Researcher: The target is an O-methyltransferase domain-containing protein from Actinophytocola: MKGTEDNLLTEPALDAPRIVSAYDWGALGDVIDVGGGDGTLLIALLNEYPALRGQVLDLPDVAEWARKRIDAAGLADRGGAIAGDFFDELPAGAEGYLLAYVLRNRDDEDARRILRRCAEAAGEDGAVFVIETVAERGAHRDLPALTALVESAGLVVADVHDAGEVAVLELSNR

The starting design is a 68-residue minibinder: MSKEEMAREIGRIALRYPEDVEPESEEEIDEAIGMLVRYFEYRGYSDEVIAAVLSALRALLKEELARR

Predicted complex (target, then binder):
């Protein structure tokens, strides 16, 4: 037992409301939330943007967790989950590939590998979105470092959308 | 990210999983913990921090099960 109820379950795992309003996600047709975990962000996006469709991609049992939550939210007609590994080839053909809080604990070598997989899947017509806190503390990358990392993976930062302490980097292939 | 920040994030996420899954046996608890280990390792969290936080969660879930 954790002792205090007030701060035991703070619900800001993602700053979803700010992310949801930082970009017109509804202009994308299909998205894959790469490493999307329990589906919290995708559920928020699908609820805000009725035309959006999307899937969480994560390890098999995590994807099943996300699918359960998406179904319980009443979103099974537009949302789902795919079992996969973001170090491997990703499903092609989505308009957006989202990396929300996936790169923050990864060294540059792993982060570049993940970014390259997303770039390959997106192709010339899709976009990759990196969604990270751009804090100046410790292990987090600031915006210049994150931009340099993205460019080292062969992607171009097309725009940066402000979501408070979180940045949404809109990326494309060169 | 500091170990303290990692532990906080692990705790936040890990506490939601039992509410979503509601394990009904020690075997299901062990399976849930195994999934959470893979989840956090996949995201690059420190193995030391994962073990510390999830050991505490395992104990909590087994205590909760015993009260049913």
């Amino acid at each position: 037992m954790k002792g205090t109820e007030d701060n035991l379950l703070t619900e800001p795992a993602l700053d979803a409301p700010r992310i949801v309003s930082a970009y017109d996600w509804g202009a994308l047709g299909d998205v894959i939330d790469v490493g999307g975990g329990d589906g919290t962000l995708l559920i928020a996006l699908l609820n805000e943007y009725p035309a959006l469709r999307g899937q969480v991609l994560d390890l098999p049992d995590v994807a099943e967790w996300a699918r359960k939550r998406i179904d319980a939210a009443g979103l099974a007609d537009r949302g789902g989950a795919i079992a996969g590994d973001f170090f491997d080839e990703l499903p092609a053909g989505a308009e957006g590939y989202l990396l929300a809080y996936v790169l923050r604990n990864r060294d540059d070598e792993d982060a570049r590998r993940i970014l390259r997989r997303c770039a390959e899947a997106a192709g010339e017509d899709g976009a990759v979105f990196v969604i990270e806190t751009v804090a100046e503390r410790g292990a987090h990358r600031d915006l210049p470092a994150l931009t340099a990392l993205v460019e080292s993976a062969g992607l171009v930062v097309a725009d940066v959308h402000d979501a408070g302490e979180v940045a949404v980097l809109e990326l494309s292939n060169r | 990210m500091s170990k303290e920040e990692m532990a906080r994030e692990i705790g936040r996420i890990a506490l939601r999983y039992p509410e979503d899954v509601e394990p009904e046996s020690e075997e299901e608890i062990d399976e849930a913990i195994g999934m959470l280990v893979r989840y956090f390792e996949y995201r690059g969290y420190s193995d030391e921090v994962i073990a510390a936080v999830l050991s505490a969660l395992r104990a909590l879930l087994k205590e909760e099960l015993a009260r049913r």

How does it sit?

Modeller: Mainly on two helices. On the first, Glu9, Arg16 and Asp20 form salt bridges with the target's Arg104, Asp38 and Arg69, while Tyr17 rests on its Trp65. On the second, Met35 and Tyr39 cover the target's Val62 and Trp65, and Tyr42 and Arg43 reach the region around its Asp58, Asp85 and Phe86. All structures and changes in binding here are predictions, not measurements.

Researcher: Each trial edits the parent, the best design so far. Is R16E+Y42F+R43Q predicted to be a better binder than the start?

Modeller: No, a far poorer one, with no reliable pose. The edits put a negative charge where Arg16 pairs with the target's Asp38, remove Tyr42's hydrogen-bonding hydroxyl, and neutralize Arg43, the partner of the target's Asp58. Any of these could matter.

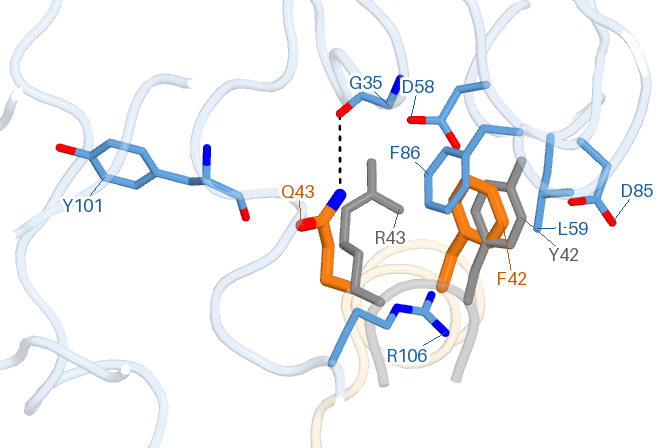
Y42F and R43Q near the target's Asp58, Asp85 and Phe86, with old side chains gray, new ones orange and target residues blue. These views use one predicted model apiece and draw its polar contacts as dashes; only those that persist from model to model count as bonds in the text.

Researcher: Does R16K+M35F leave predicted affinity intact?

Modeller: Yes, roughly, though the pose shifts. Lys16 loses the bridge to the target's Asp38, and Phe35 keeps only its Asp61. New contacts, from Tyr39 to the target's Asp58 and Tyr42 to its Phe87, may compensate. The start remains the parent.

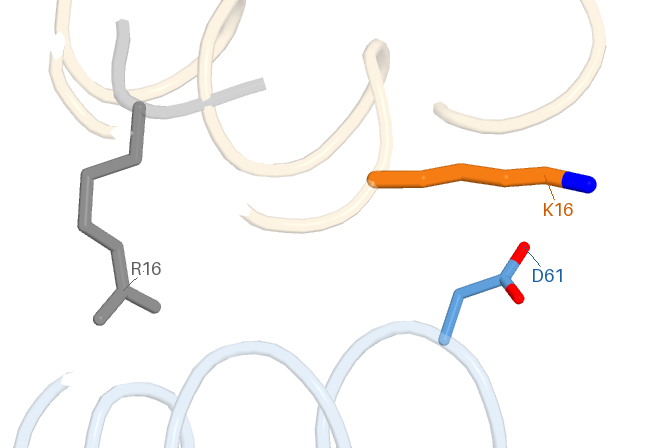
R16K with the target's Asp61, the old binder overlaid on the new pose.

Researcher: Does G11A+V49P bring stronger binding in the model?

Modeller: Yes, stronger binding is predicted, and this becomes the parent. Neither position holds a steady target contact before or after, so contacts don't explain it. Alanine favors helices more than glycine and may steady the first, while proline may suit a position near the start of the third.

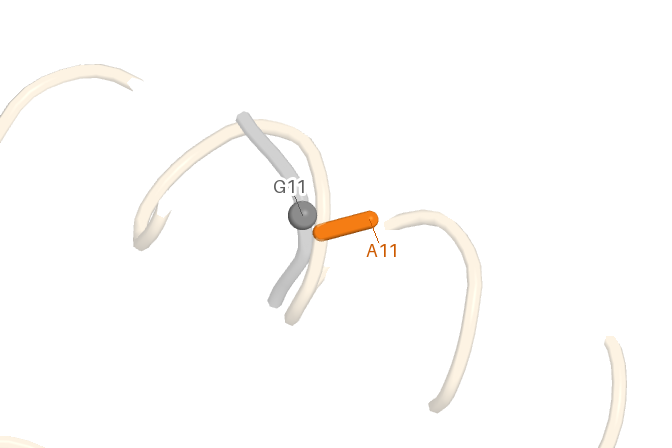
G11A, with no target residue close enough to draw.

Researcher: On this new parent, is R16K+M35F expected to be worse at binding?

Modeller: Yes, far worse, so the parent stays. Phe35 keeps methionine's partners, but Lys16 gives up the target's Asp38 and Thr40 and lies on its Trp65, near the like-charged Arg69. The pose shifts, and the binder's Glu9 and Asp20 lose their salt bridges. Repulsion may contribute. Edits tolerated on one parent can be costly on another.

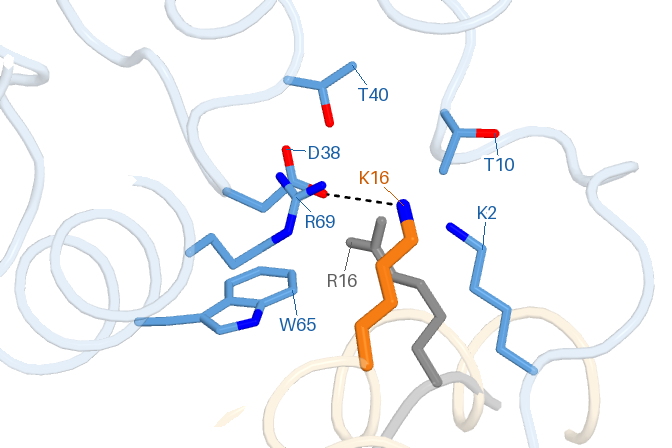
R16K with the target's Asp38, Thr40, Trp65 and Arg69, the old binder overlaid on the new pose.

Researcher: Would A32V+M35F be predicted to bind less well?

Modeller: No, about as well, and the parent stays. Position 32 has no steady contact either way, and Phe35 covers the target's Asp61, Val62 and Trp65 as methionine does. That points to Lys16 as the likelier culprit in the previous trial.

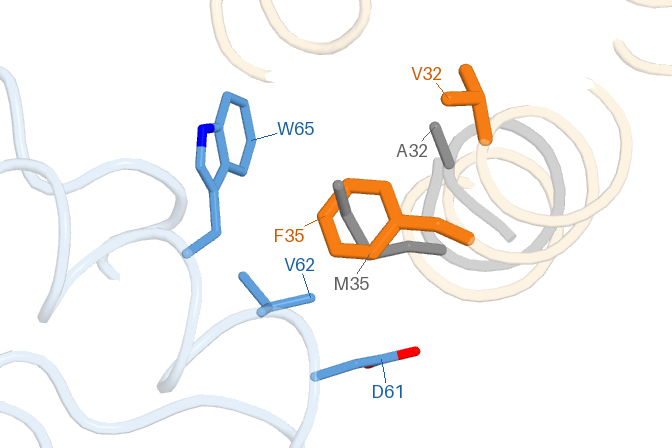
M35F and A32V with the target's Asp61, Val62 and Trp65.

Researcher: If the binder carried P18L+E24Q, would its modelled binding get stronger?

Modeller: Yes, much stronger, making it the parent. Neither position has a steady target contact, old or new. Proline lacks the backbone hydrogen that a helix uses, so Leu18 may let the first helix settle differently, though Gln24 in the following loop could also contribute. The binder's Ile13 and Arg16 now lie on the target's Trp65, and Arg43 on its Phe86. Some contacts go, including Asp20's bridge to the target's Arg69.

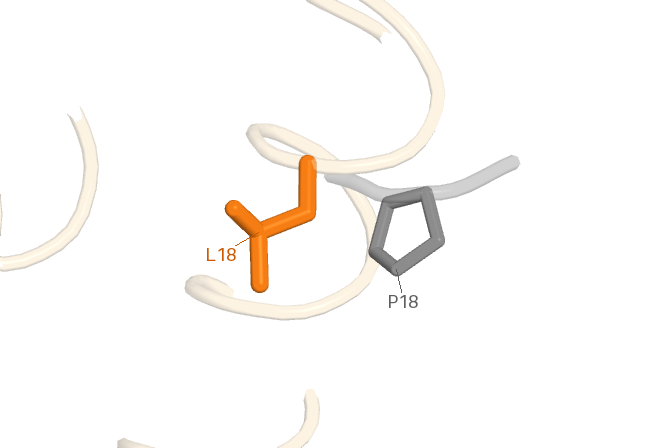
P18L, with no target residue near enough to show.

Researcher: Is D20E+E41F a better binder in the predictions?

Modeller: No, a poorer one, and it is dropped. The longer Glu20 keeps the hydrogen bond to the target's Trp65 and regains its Arg69, while position 41 still only grazes its Arg106. But Arg16 leaves the target's Trp65, and Arg43 its Phe86 and Tyr101 backbone. Those losses may outweigh the gains.

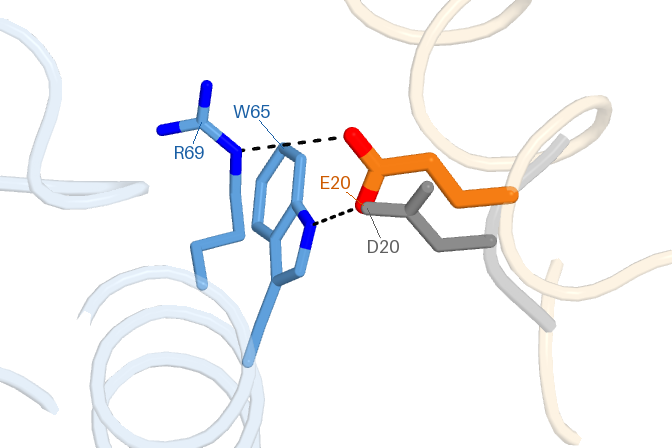
D20E with the target's Trp65 and Arg69.

Researcher: Does E5D+R12H+Y39W leave computed affinity unchanged?

Modeller: No, predicted affinity rises, and all three edits carry forward. Tyr39 packs only on the target's Val62, whereas Trp39 also reaches its Gly37, Asp58 and Leu59 and hydrogen-bonds to Asp58. A broad ring with a hydrogen-bond donor plausibly suits that partly greasy, partly acidic patch. His12 trades a salt bridge with the target's Glu11 for packing on its Leu9, and Asp5 loses a faint touch on its Gly138. No edit can take sole credit.

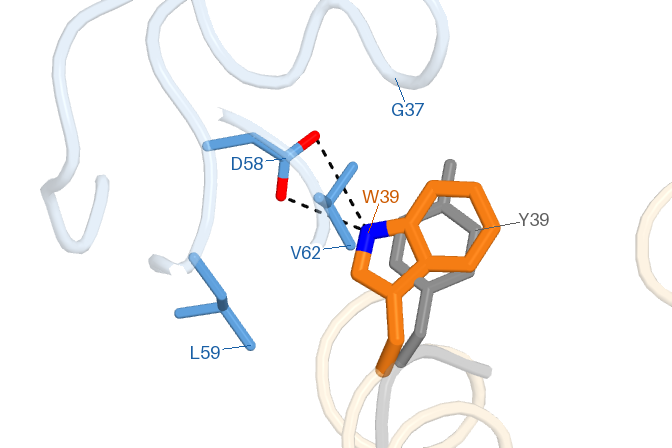
Y39W with the target's Gly37, Asp58, Leu59 and Val62.

Researcher: Does H12R+Y45S bring stronger predicted binding?

Modeller: No, it weakens greatly, so the parent stays. Arg12 leaves the target's Leu9 without recovering the Glu11 bridge, and merely brushes its Asp6. Tyr45 lightly touches the target's Arg104 and Asn105, and Ser45 only the latter. The binder's Tyr42 and Arg43 also lose the target's Phe87 and Phe86, respectively, so the damage may be partly indirect.

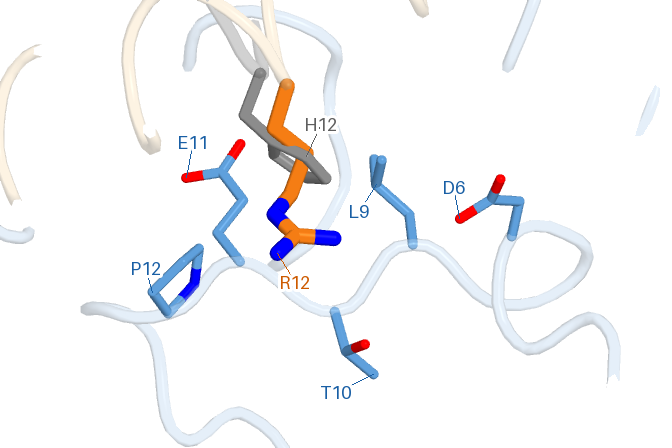
H12R with the target's Asp6, Leu9 and Glu11.

Researcher: Is D20E+M35K computed to be worse at binding?

Modeller: Yes, far worse, and it is set aside. Glu20 still hydrogen-bonds to the target's Trp65, but Lys35 keeps only its Asp61 and loses Val62. A charged tip probably suits that hydrophobic spot poorly. The binder's His12, Trp39 and Tyr42 lose some packing too.

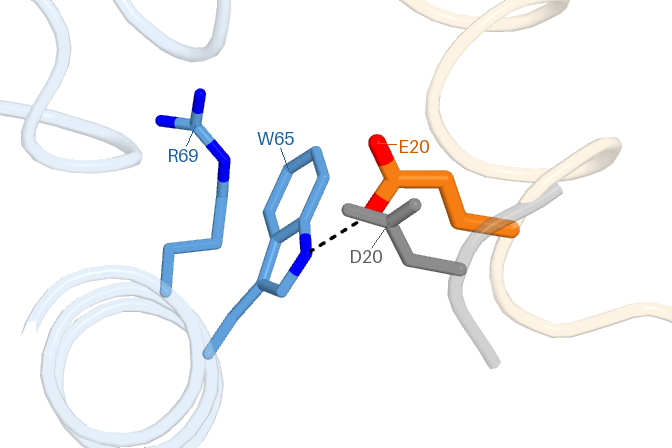
D20E beside the target's Trp65 and Arg69.

Researcher: Would I13L+E41N be expected to bind less well?

Modeller: No, about as well, and the parent stays. Ile13 packs on the target's Trp65, while Leu13 only skims it and Glu11. Asn41 grazes the target's Arg106 as glutamate does. His12 loses the target's Leu9, so that contact appears dispensable here.

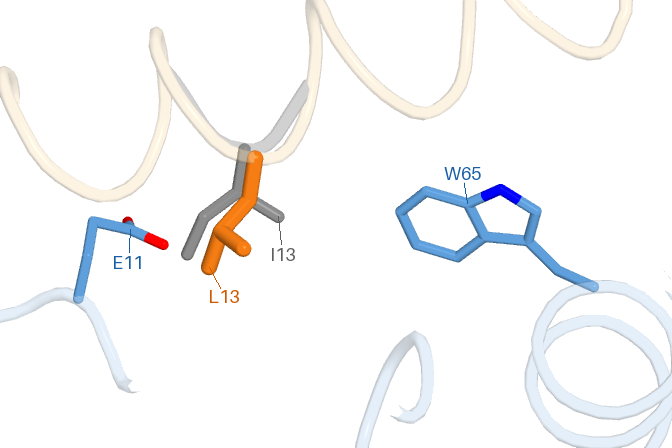
I13L with the target's Glu11 and Trp65.

Researcher: With E41M+Y45F, would predicted binding get stronger?

Modeller: No, it would stay about the same, so neither edit is kept. Met41 remains at the fringe of the target's Arg106, and Phe45 brushes only its Asn105, losing Arg104. Neither the charge at 41 nor the hydroxyl at 45 seems important.

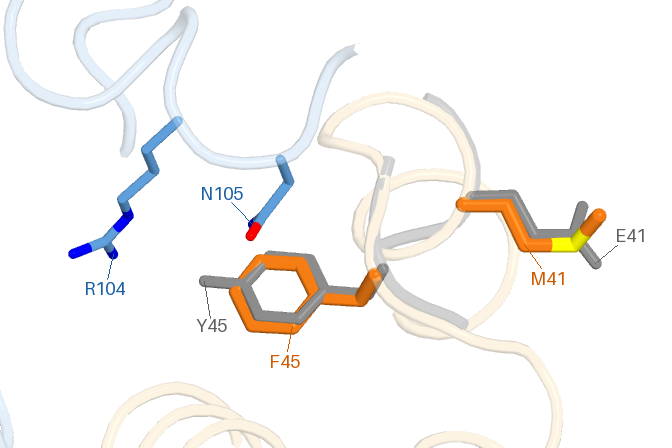
Y45F and E41M with the target's Arg104 and Asn105.

Researcher: Is D20E+Y42F a better binder, as modelled?

Modeller: No, a far poorer one, and the parent stands. Phe42 keeps much of the ring packing but cannot make tyrosine's hydrogen bonds to the target's Asp85 and Phe86 backbone. Glu20 swaps its hydrogen bond to the target's Trp65 for packing there and on Leu8. The pose shifts and Arg16 loses the target's Asp38. Either edit could be responsible.

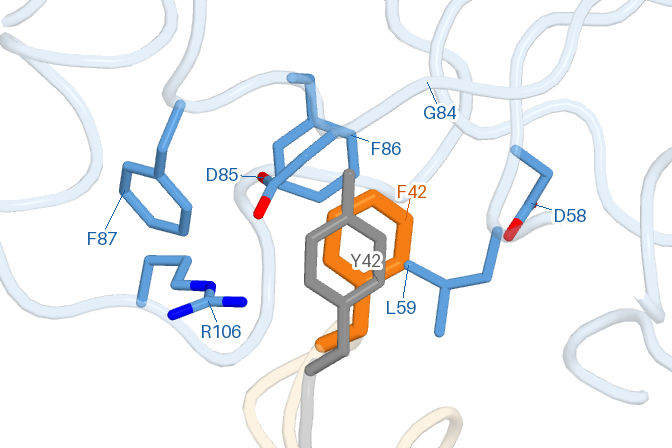
Y42F with the target's Asp58, Leu59, Asp85 and Phe86.

Researcher: Does M35L+Y42F preserve predicted affinity?

Modeller: No, it falls sharply, and the parent stays. Leu35 keeps the target's Asp61 but loses its Val62. Phe42 again lacks the hydroxyl's bonds and loses the target's Phe87. Every variant with Phe42 fares far worse, which suggests the hydroxyl matters, although that edit never appears alone.

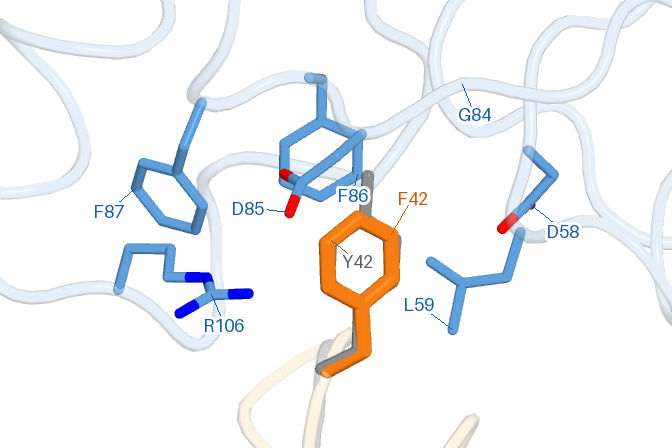
Y42F with the target's Leu59, Asp85, Phe86 and Phe87.

Researcher: Does R8P+I13P bring stronger binding in the predictions?

Modeller: No, binding weakens greatly. Position 8 has no steady contact either way, and Pro13 hardly reaches the target's Trp65. Leu13 loosens that same contact without an evident cost, so the likelier cause is two prolines disrupting the first helix.

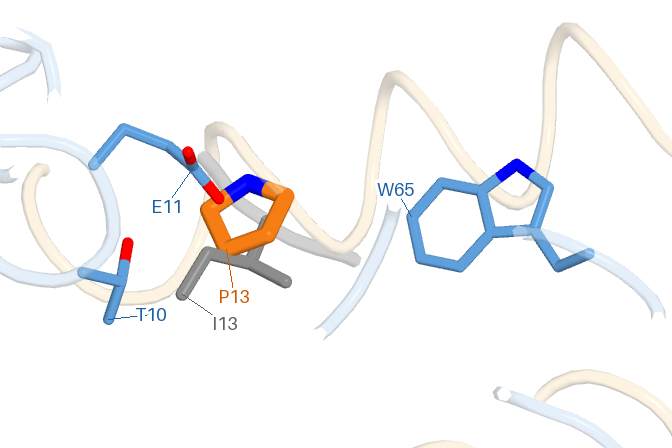
I13P with the target's Thr10, Glu11 and Trp65.

Researcher: Which design is best overall?

Modeller: The one carrying E5D+G11A+R12H+P18L+E24Q+Y39W+V49P. It has a confidently modelled interface and is predicted to bind far better than the start: MSKEDMAREIAHIALRYLEDVEPQSEEEIDEAIGMLVRWFEYRGYSDEPIAAVLSALRALLKEELARR

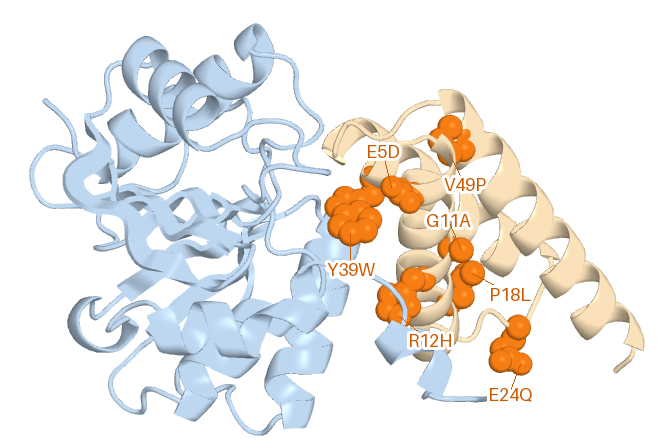
The whole final complex, with the target pale blue, the binder pale orange and side chains that differ from the start as orange spheres.

Researcher: What does this target want from a binder?

Modeller: On the binder's second helix, the predictions favor Tyr42, with its ring among the target's Leu59, Phe86 and Phe87 and its hydroxyl available for Asp85. They favor a large aromatic donor, Trp39, by the target's Asp58, and Arg43 bonding to its Gly35 and Tyr101 backbones. Position 35 suits a hydrophobic side chain that reaches the target's Val62, such as methionine.

On the first helix, they favor Arg16 facing the target's acidic Glu11 and Asp38, with Ile13, Tyr17 and the short Asp20 gathered around its Trp65. The best design also has His12 on the target's Leu9 and Glu9 paired with its Arg104. Helix-friendly residues at 11 and 18 accompany gains without touching the target, while position 41 seems permissive.

The predictions argue against prolines within the first helix, Phe42, Glu20, lysine or leucine at 35, and replacing Arg16. Because these edits all come in combinations, each individual preference remains an inference.